# Designing a nanobody against UPF0235 protein BHW56_01470

The target is UPF0235 protein BHW56_01470, from Alphaproteobacteria.

Target sequence: MFYDTVAEGYVLRIRVTPNASKCGVSGTFSDSIGAVFLKISLISVPEKGKANQELIKYLAKTLHENKGSFSLLSGETDRCKKIFLQTAHSPETEEKLRQMEKMS

Starting nanobody, numbered sequentially along the chain: QVQLVESGGGLVQAGGSLRLSCAASGSGVSIGVAGWYRQAPGKQREVVATSRGLGRTNYADSVKGRFTISRDNDKNTVDLQMNNLKPEDTADYYCRALIDSASIPAKFYWGQGTQVTVSS

In silico complex, binder last:
């Protein structure tokens, strides 16, 4: 799973691909220790801040969550990022998260 | 193990300033969403300031323009600069942060608190 349930929300592991032709989920990636990342292509150039802003906008729209509910936990300048979604736990949100792994 | 440790509290005259610091300890840790909270005697704990990353900060109305939250990701610290202090700012101040590490899932931690007393 690319996400973990934590107190007050979810931690998402995301690997971004900037300079893509369109924004969206493009599969999954497993690192050398077996951690699973959701791959997301972004149109923005890999300049600091632009890709992160596009990522948050995409996640907020896809998960039907307020952009303010998302925060960067790690990977500000790295392709592999952890994003915190602060929201009440719900089966609906978890189903949306699981469905994202199937998108590509 | 992961800990949050506050420092910088004390006694100060009204109109004065204090800088509180909250440091995250532990190997390979980083700070996500973080904030400062306070609890005056006989009152409920309330949010003072938060930093959510990406340059986002929020402040309680009672401290806007006087307090500034800042972070240093290299030192794993979150600071609260408190200026023009008032007796109403007297409270125990607590740091709370989402802390990520390679060895355990990210979770929220509280510090032990630091006391601020503002005299008239």

All structures and binding changes here are computational predictions rather than measurements.

## Step 1: G32R/D100Y

In the binder's CDR1, Gly32 only grazes the target's Leu72 and Leu73. In CDR3, Asp100 lies against target Leu73 and Lys82 and forms a salt bridge with the lysine. Replacing them with arginine and tyrosine sends computed binding sharply down.

The model cannot place this variant reliably on the target. Added bulk at position 32 or the loss of charge at position 100 could be responsible, and the starting design remains the running best.

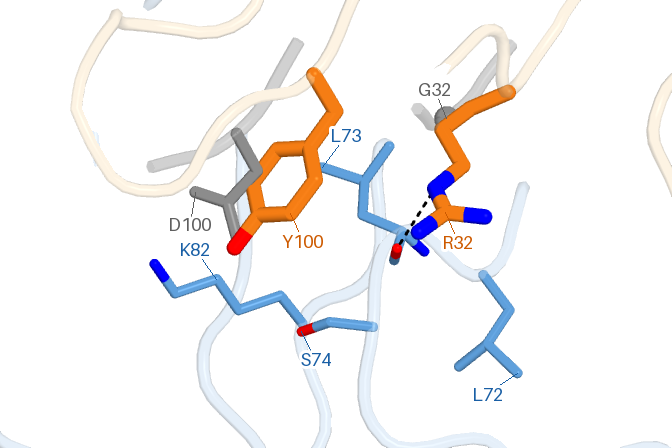
G32R and D100Y near target Leu72, Leu73, Ser74 and Lys82, with old side chains gray, new ones orange and target residues blue. Dashes in these pictures mark polar contacts in a single prediction; the discussion ignores those that don't recur across predictions.

## Step 2: F108V

The binder's Phe108, in CDR3, rests against the target's Glu8 and Phe84. With valine there, the design scores far below the running best.

No dependable bound structure emerges. Valine is hydrophobic but short, and probably cannot cover the surface that the ring did.

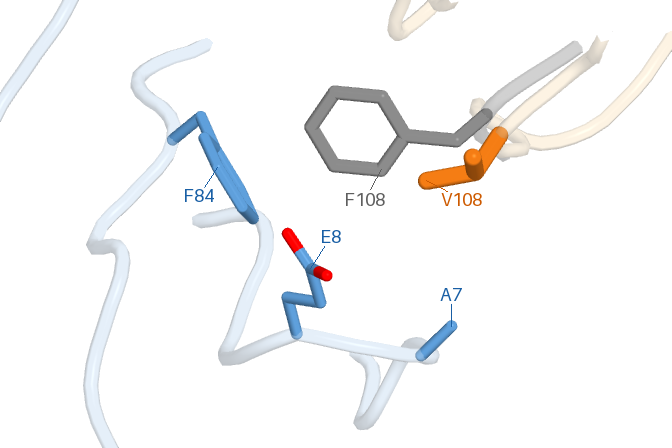
F108V beside target Ala7, Glu8 and Phe84.

## Step 3: G32M

Binder Gly32, at the fringe of target Leu72 and Leu73, becomes methionine. The variant underperforms in silico by a wide margin.

Its position on the target is uncertain. Glycine takes little room and allows unusual backbone angles, so even a flexible side chain may crowd the interface or distort CDR1.

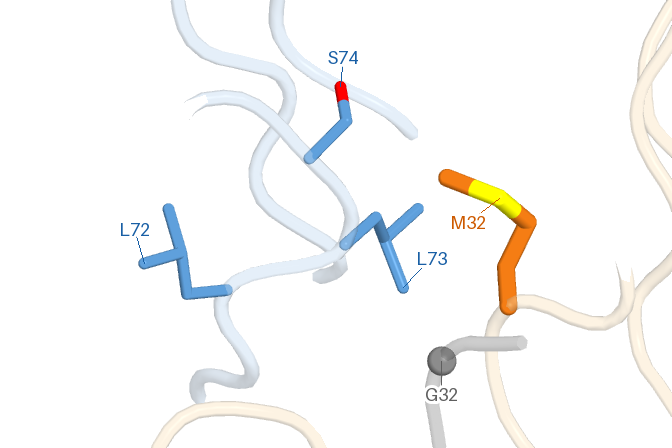
G32M with target Leu72, Leu73 and Ser74.

## Step 4: F108L

Leucine replaces the binder's Phe108, the ring that meets target Glu8 and Phe84. Computed binding falls steeply.

Again the model finds no convincing complex. Leucine is closer to phenylalanine in size than valine is, so the site may need a flat aromatic face as well as hydrophobic bulk.

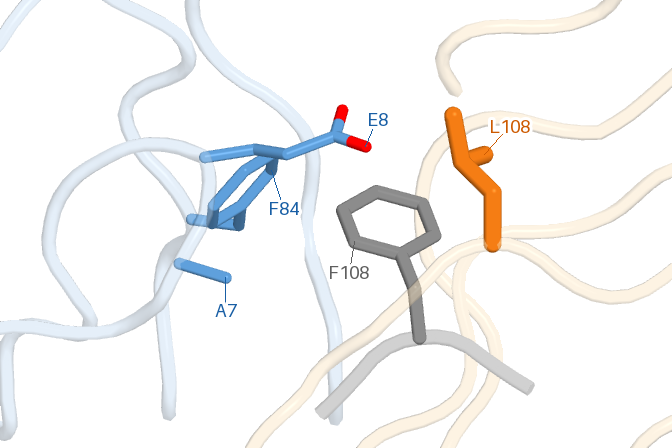
F108L next to target Ala7, Glu8 and Phe84.

## Step 5: F108W

The same binder residue, Phe108, in contact with target Glu8 and Phe84, becomes tryptophan. This design outperforms the starting one in silico and becomes the running best.

Trp108 keeps the contact with Phe84, leans on target Ala7 and hydrogen-bonds to that residue's backbone. Binder Arg52 also gains a hydrogen bond to target Ser71. The indole probably helps by combining a broad aromatic face with an NH donor, which phenylalanine lacks.

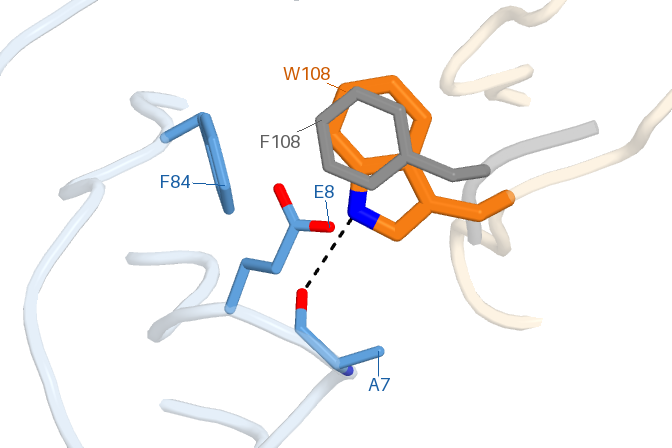
F108W alongside target Ala7, Glu8 and Phe84.

## Step 6: L98I/P105T

Two CDR3 residues change: Leu98, which sits against the target's Leu73 and Phe84, and Pro105, which just brushes its Asp4. The pair scores well below the running best.

Ile98 reaches the same partners and Thr105 settles against Asp4, so the contacts do not explain the large drop. Branching nearer the backbone at 98 or losing proline's rigidity at 105 might disturb the loop.

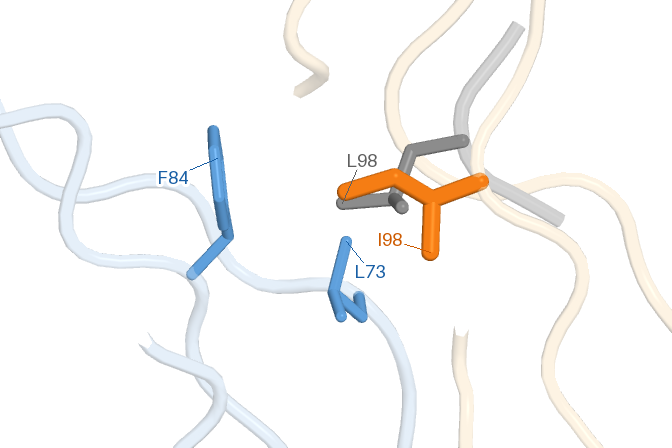
L98I with target Leu73 and Phe84.

## Step 7: D100R

In the running best, binder Asp100 hydrogen-bonds to target Ser74 and lies against Lys82, with which it forms a salt bridge. On switching to arginine, computed binding goes far down.

The prediction gives no trustworthy arrangement of the two chains. A long, positive side chain facing Lys82 would plausibly turn attraction into repulsion.

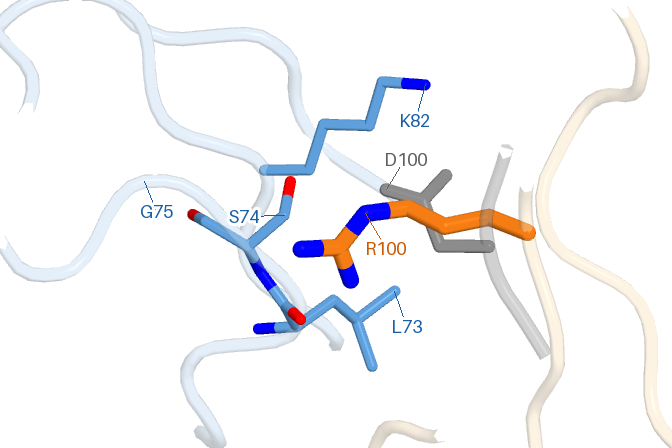
D100R, overlaid on the earlier design's pose, with target Leu73, Ser74, Gly75 and Lys82.

## Step 8: G32L

Leucine takes the place of binder Gly32, which now skims only target Leu73. The result scores far below the running best.

The model cannot settle on a binding mode. Arginine, methionine and leucine differ in chemistry but all add bulk, which suggests a lack of room or a backbone that needs glycine.

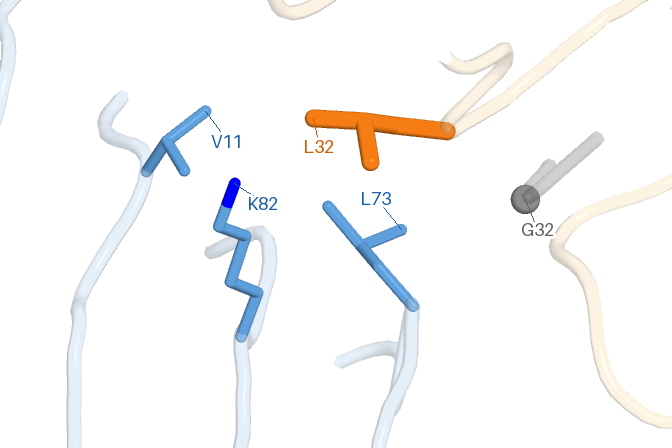
G32L near target Val11, Leu73 and Lys82.

## Step 9: L98F/D100N

Binder Leu98, against target Leu73 and Phe84, becomes phenylalanine, while Asp100, partner of target Ser74 and Lys82, becomes asparagine. In silico, the combination underperforms heavily.

There is no reliable complex to inspect. The ring may overfill the space at 98, and asparagine keeps aspartate's shape without its charge, but the two effects cannot be separated.

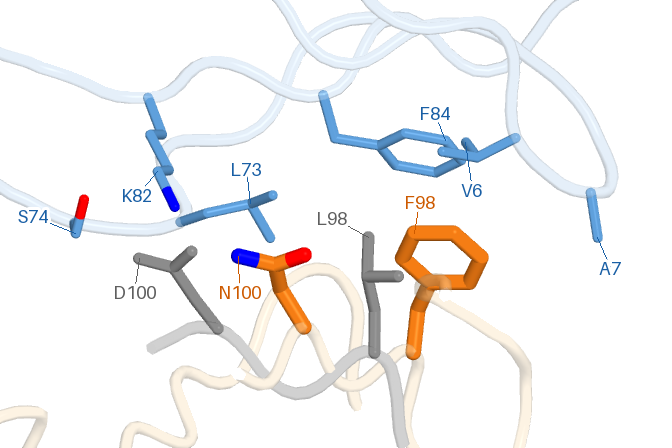
L98F and D100N among target Val6, Ala7, Leu73, Ser74, Lys82 and Phe84.

## Step 10: D100Y

Tyrosine, this time on its own, replaces binder Asp100 and its links to target Ser74 and Lys82. Computed binding goes down.

Tyr100 lies along target Leu73 and Ser74 and hydrogen-bonds to the Leu73 backbone, while binder Leu54 picks up target Leu72. These gains apparently do not repay the lost salt bridge. The drop is milder than in step 1, consistent with G32R doing harm there, though the parent designs differ.

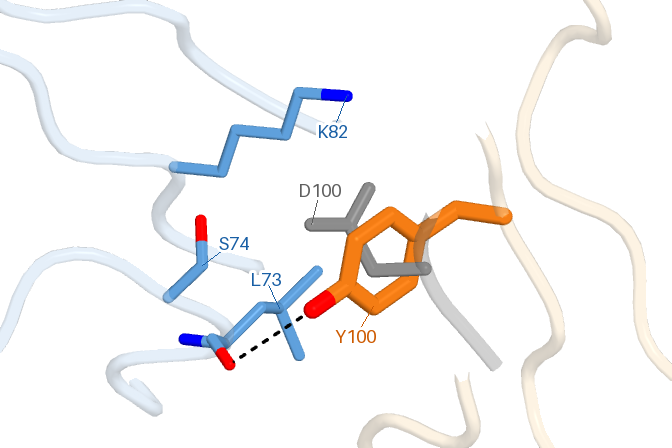
D100Y beside target Leu73, Ser74 and Lys82.

## Step 11: I31V

The binder's Ile31, in CDR1, has no persistent contact with the target. Shortened to valine, it gives a design that scores above the running best and takes its place.

Val31 itself only grazes target Leu73. Elsewhere, binder Ser30 gains contact with target Ser74, Val33 with Phe84 and Trp108 with Glu8, while binder Arg52 loses its hydrogen bond to target Ser71. The benefit seems indirect, with a smaller side chain perhaps letting CDR1 sit closer.

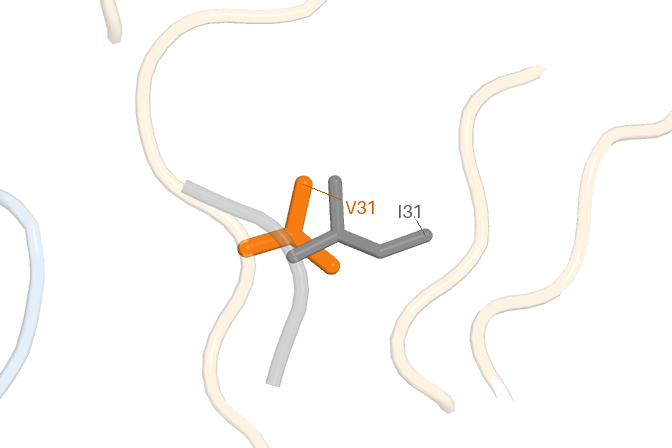
I31V, with no target residue near enough to be drawn.

## Step 12: V29I/R52D

Binder Val29, in CDR1, makes no lasting contact, whereas Arg52, in CDR2, hydrogen-bonds to target Gln86 and the backbone of target Gly68. With isoleucine and aspartate in their places, computed binding goes up. Both substitutions join F108W and I31V in the running best.

Ile29 also stays clear of the target. Asp52 rests on target Ser71 without the arginine's hydrogen bonds, and binder Leu54 gains contact with target Ser71 and Leu72. A shorter residue at 52 may let CDR2 approach that strand, but neither substitution is tested alone, so the credit stays with the pair.

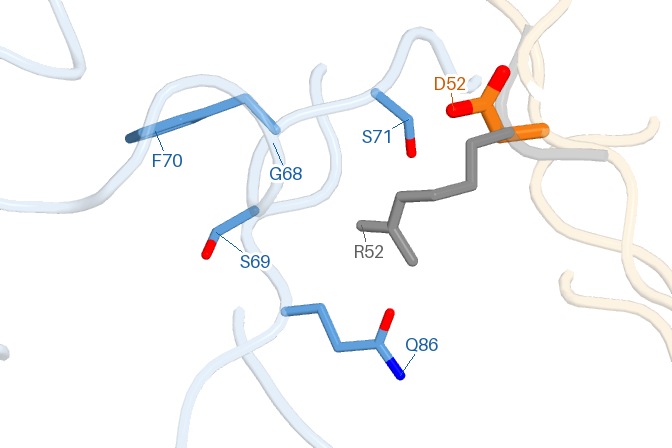
R52D with target Gly68, Ser69, Phe70, Ser71 and Gln86.

## Step 13: S30Y/D100S

Binder Ser30, which touches target Ser74, becomes tyrosine. Binder Asp100, which contacts target Leu73 and bonds to Ser74 and Lys82, becomes serine. Together they underperform the running best in silico.

Tyr30 still meets Ser74, but Ser100 retains only Leu73. The backbone of binder Ser101 gains a hydrogen bond to Lys82, probably a poor exchange for the salt bridge, although the tyrosine may share the blame.

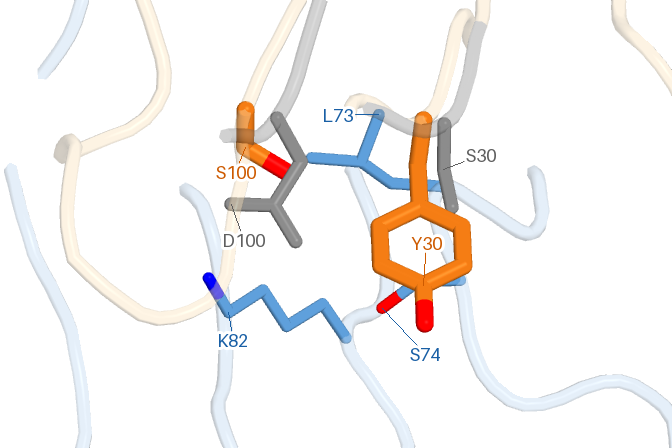
S30Y and D100S near target Leu73, Ser74 and Lys82.

## Step 14: S30N

Asparagine replaces binder Ser30, next to target Ser74. Computed binding is essentially unchanged, and the running best keeps its serine.

Asn30 reaches target Leu73 as well as Ser74. However, binder Leu98 loses Leu73, and Asp100 loses its hydrogen bond to Ser74 and its close packing with Lys82, though not the salt bridge. Gains and losses appear to cancel.

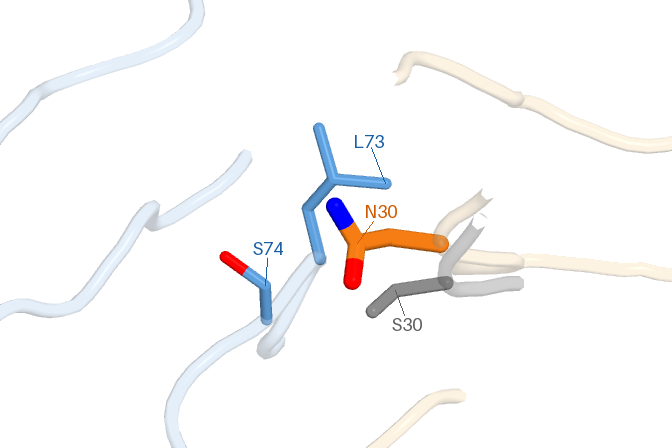
S30N beside target Leu73 and Ser74.

## Step 15: L54I

In CDR2, the binder's Leu54 nestles against the target's helical Ile56 and strand residues Ser71 and Leu72. Its isomer, isoleucine, scores below the running best.

Ile54 holds on to Leu72 alone. Leucine branches farther from the backbone, which probably lets it span the helix and the strand. Equal volume does not guarantee an equal fit.

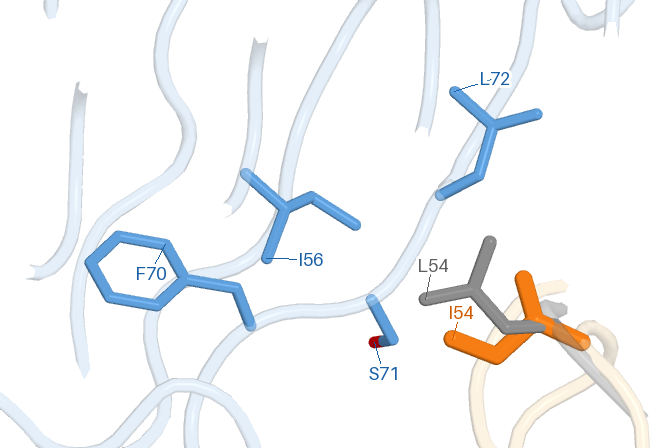
L54I with target Ile56, Phe70, Ser71 and Leu72.

## Step 16: V31F

Binder Val31, in glancing contact with target Leu73, is enlarged to phenylalanine. Computed binding drops.

The ring makes no more of Leu73 than valine did, and binder Ser30 loses target Ser74. Since valine also outperforms isoleucine in silico, a compact residue here probably helps position its neighbors.

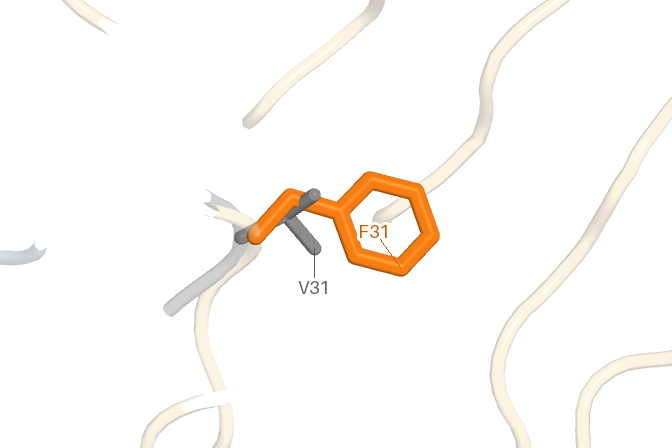
V31F, with no target residue within drawing range.

## Step 17: W108F

Binder Trp108, which covers target Ala7, Glu8 and Phe84 and hydrogen-bonds to the Ala7 backbone, reverts to phenylalanine. The design scores far below the running best.

Phe108 touches the same residues but cannot donate the hydrogen bond, and binder Asp100 loses its bond to target Ser74. This supports the inference from step 5 that the indole NH matters, and suggests it helps steady the rest of CDR3.

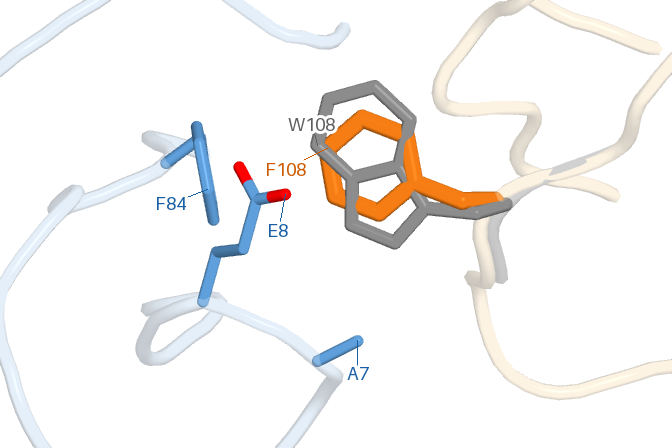
W108F against target Ala7, Glu8 and Phe84.

## Step 18: L54P/W108M

Proline replaces binder Leu54, which contacts target Ile56, Ser71 and Leu72. Methionine replaces binder Trp108, which contacts target Ala7, Glu8 and Phe84. Computed binding plunges.

The model offers no credible docking. Proline constrains the backbone and lacks leucine's reach, while methionine has neither ring nor side-chain NH. Either could account for the result.

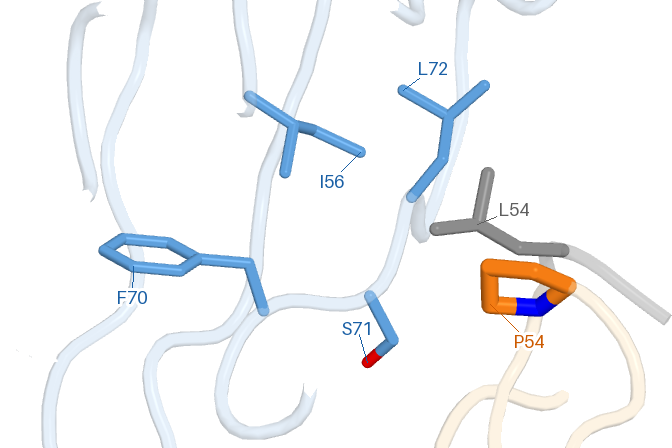
L54P near target Ile56, Phe70, Ser71 and Leu72.

## Step 19: D100Q

Binder Asp100, lying against target Leu73 and bonded to Ser74 and Lys82, becomes glutamine. This variant greatly underperforms the running best in silico.

Its placement on the target is unresolved. Glutamine can form hydrogen bonds but no salt bridge, and every replacement tried here removes the negative charge, so charge is the likeliest common factor. That alone does not explain why tyrosine costs less.

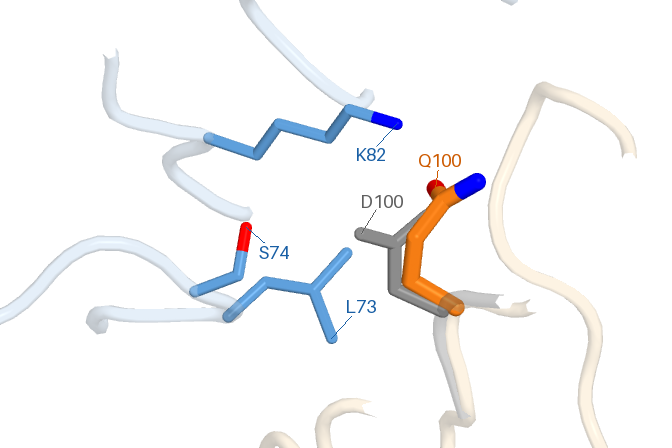
D100Q, superimposed on the earlier design's pose, with target Leu73, Ser74 and Lys82.

## The overall best: V29I/I31V/R52D/F108W

The best design is the one reached in step 12. It scores far above the starting nanobody, and its interface is predicted with confidence.

Final sequence: QVQLVESGGGLVQAGGSLRLSCAASGSGISVGVAGWYRQAPGKQREVVATSDGLGRTNYADSVKGRFTISRDNDKNTVDLQMNNLKPEDTADYYCRALIDSASIPAKWYWGQGTQVTVSS

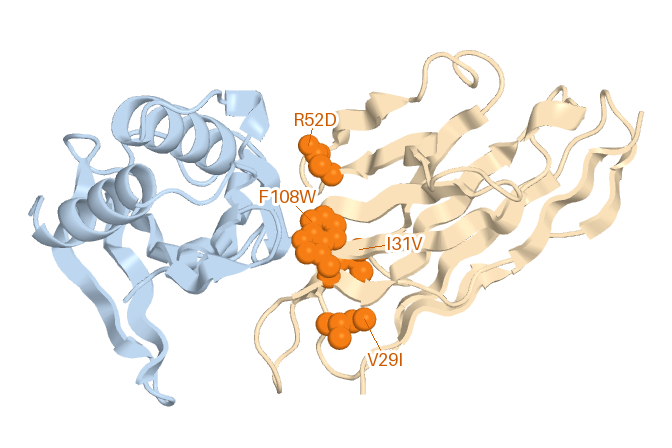
The whole final complex, with the target pale blue, the binder pale orange and side chains that differ from the start as orange spheres.

## What this target wants from a binder

The predictions favor a CDR3 that combines hydrophobic packing with well-placed polar groups. Binder position 108 does best with tryptophan, covering target Phe84 and bonding to the Ala7 backbone. Position 100 favors aspartate, facing target Lys82 and Ser74. Binder Leu98 lies against target Leu73 and Phe84, and its replacements, tried only in pairs, score much lower.

In CDR2, the model prefers leucine at 54, spanning target Ile56, Ser71 and Leu72. Binder Asp52 is favored in combination with Ile29. In CDR1, it prefers glycine at 32 and valine at 31, and accepts serine or asparagine at 30.

Other binder contacts are present at both start and finish but are never tested: Arg96 pairs with target Glu8, Arg56 bonds to the backbone of target Lys67 and Phe70, and Val33 touches target Phe84.

The predictions argue against bulk at binder positions 31 and 32, isoleucine at 54, a neutral or positive residue at 100, and aliphatic side chains at 108.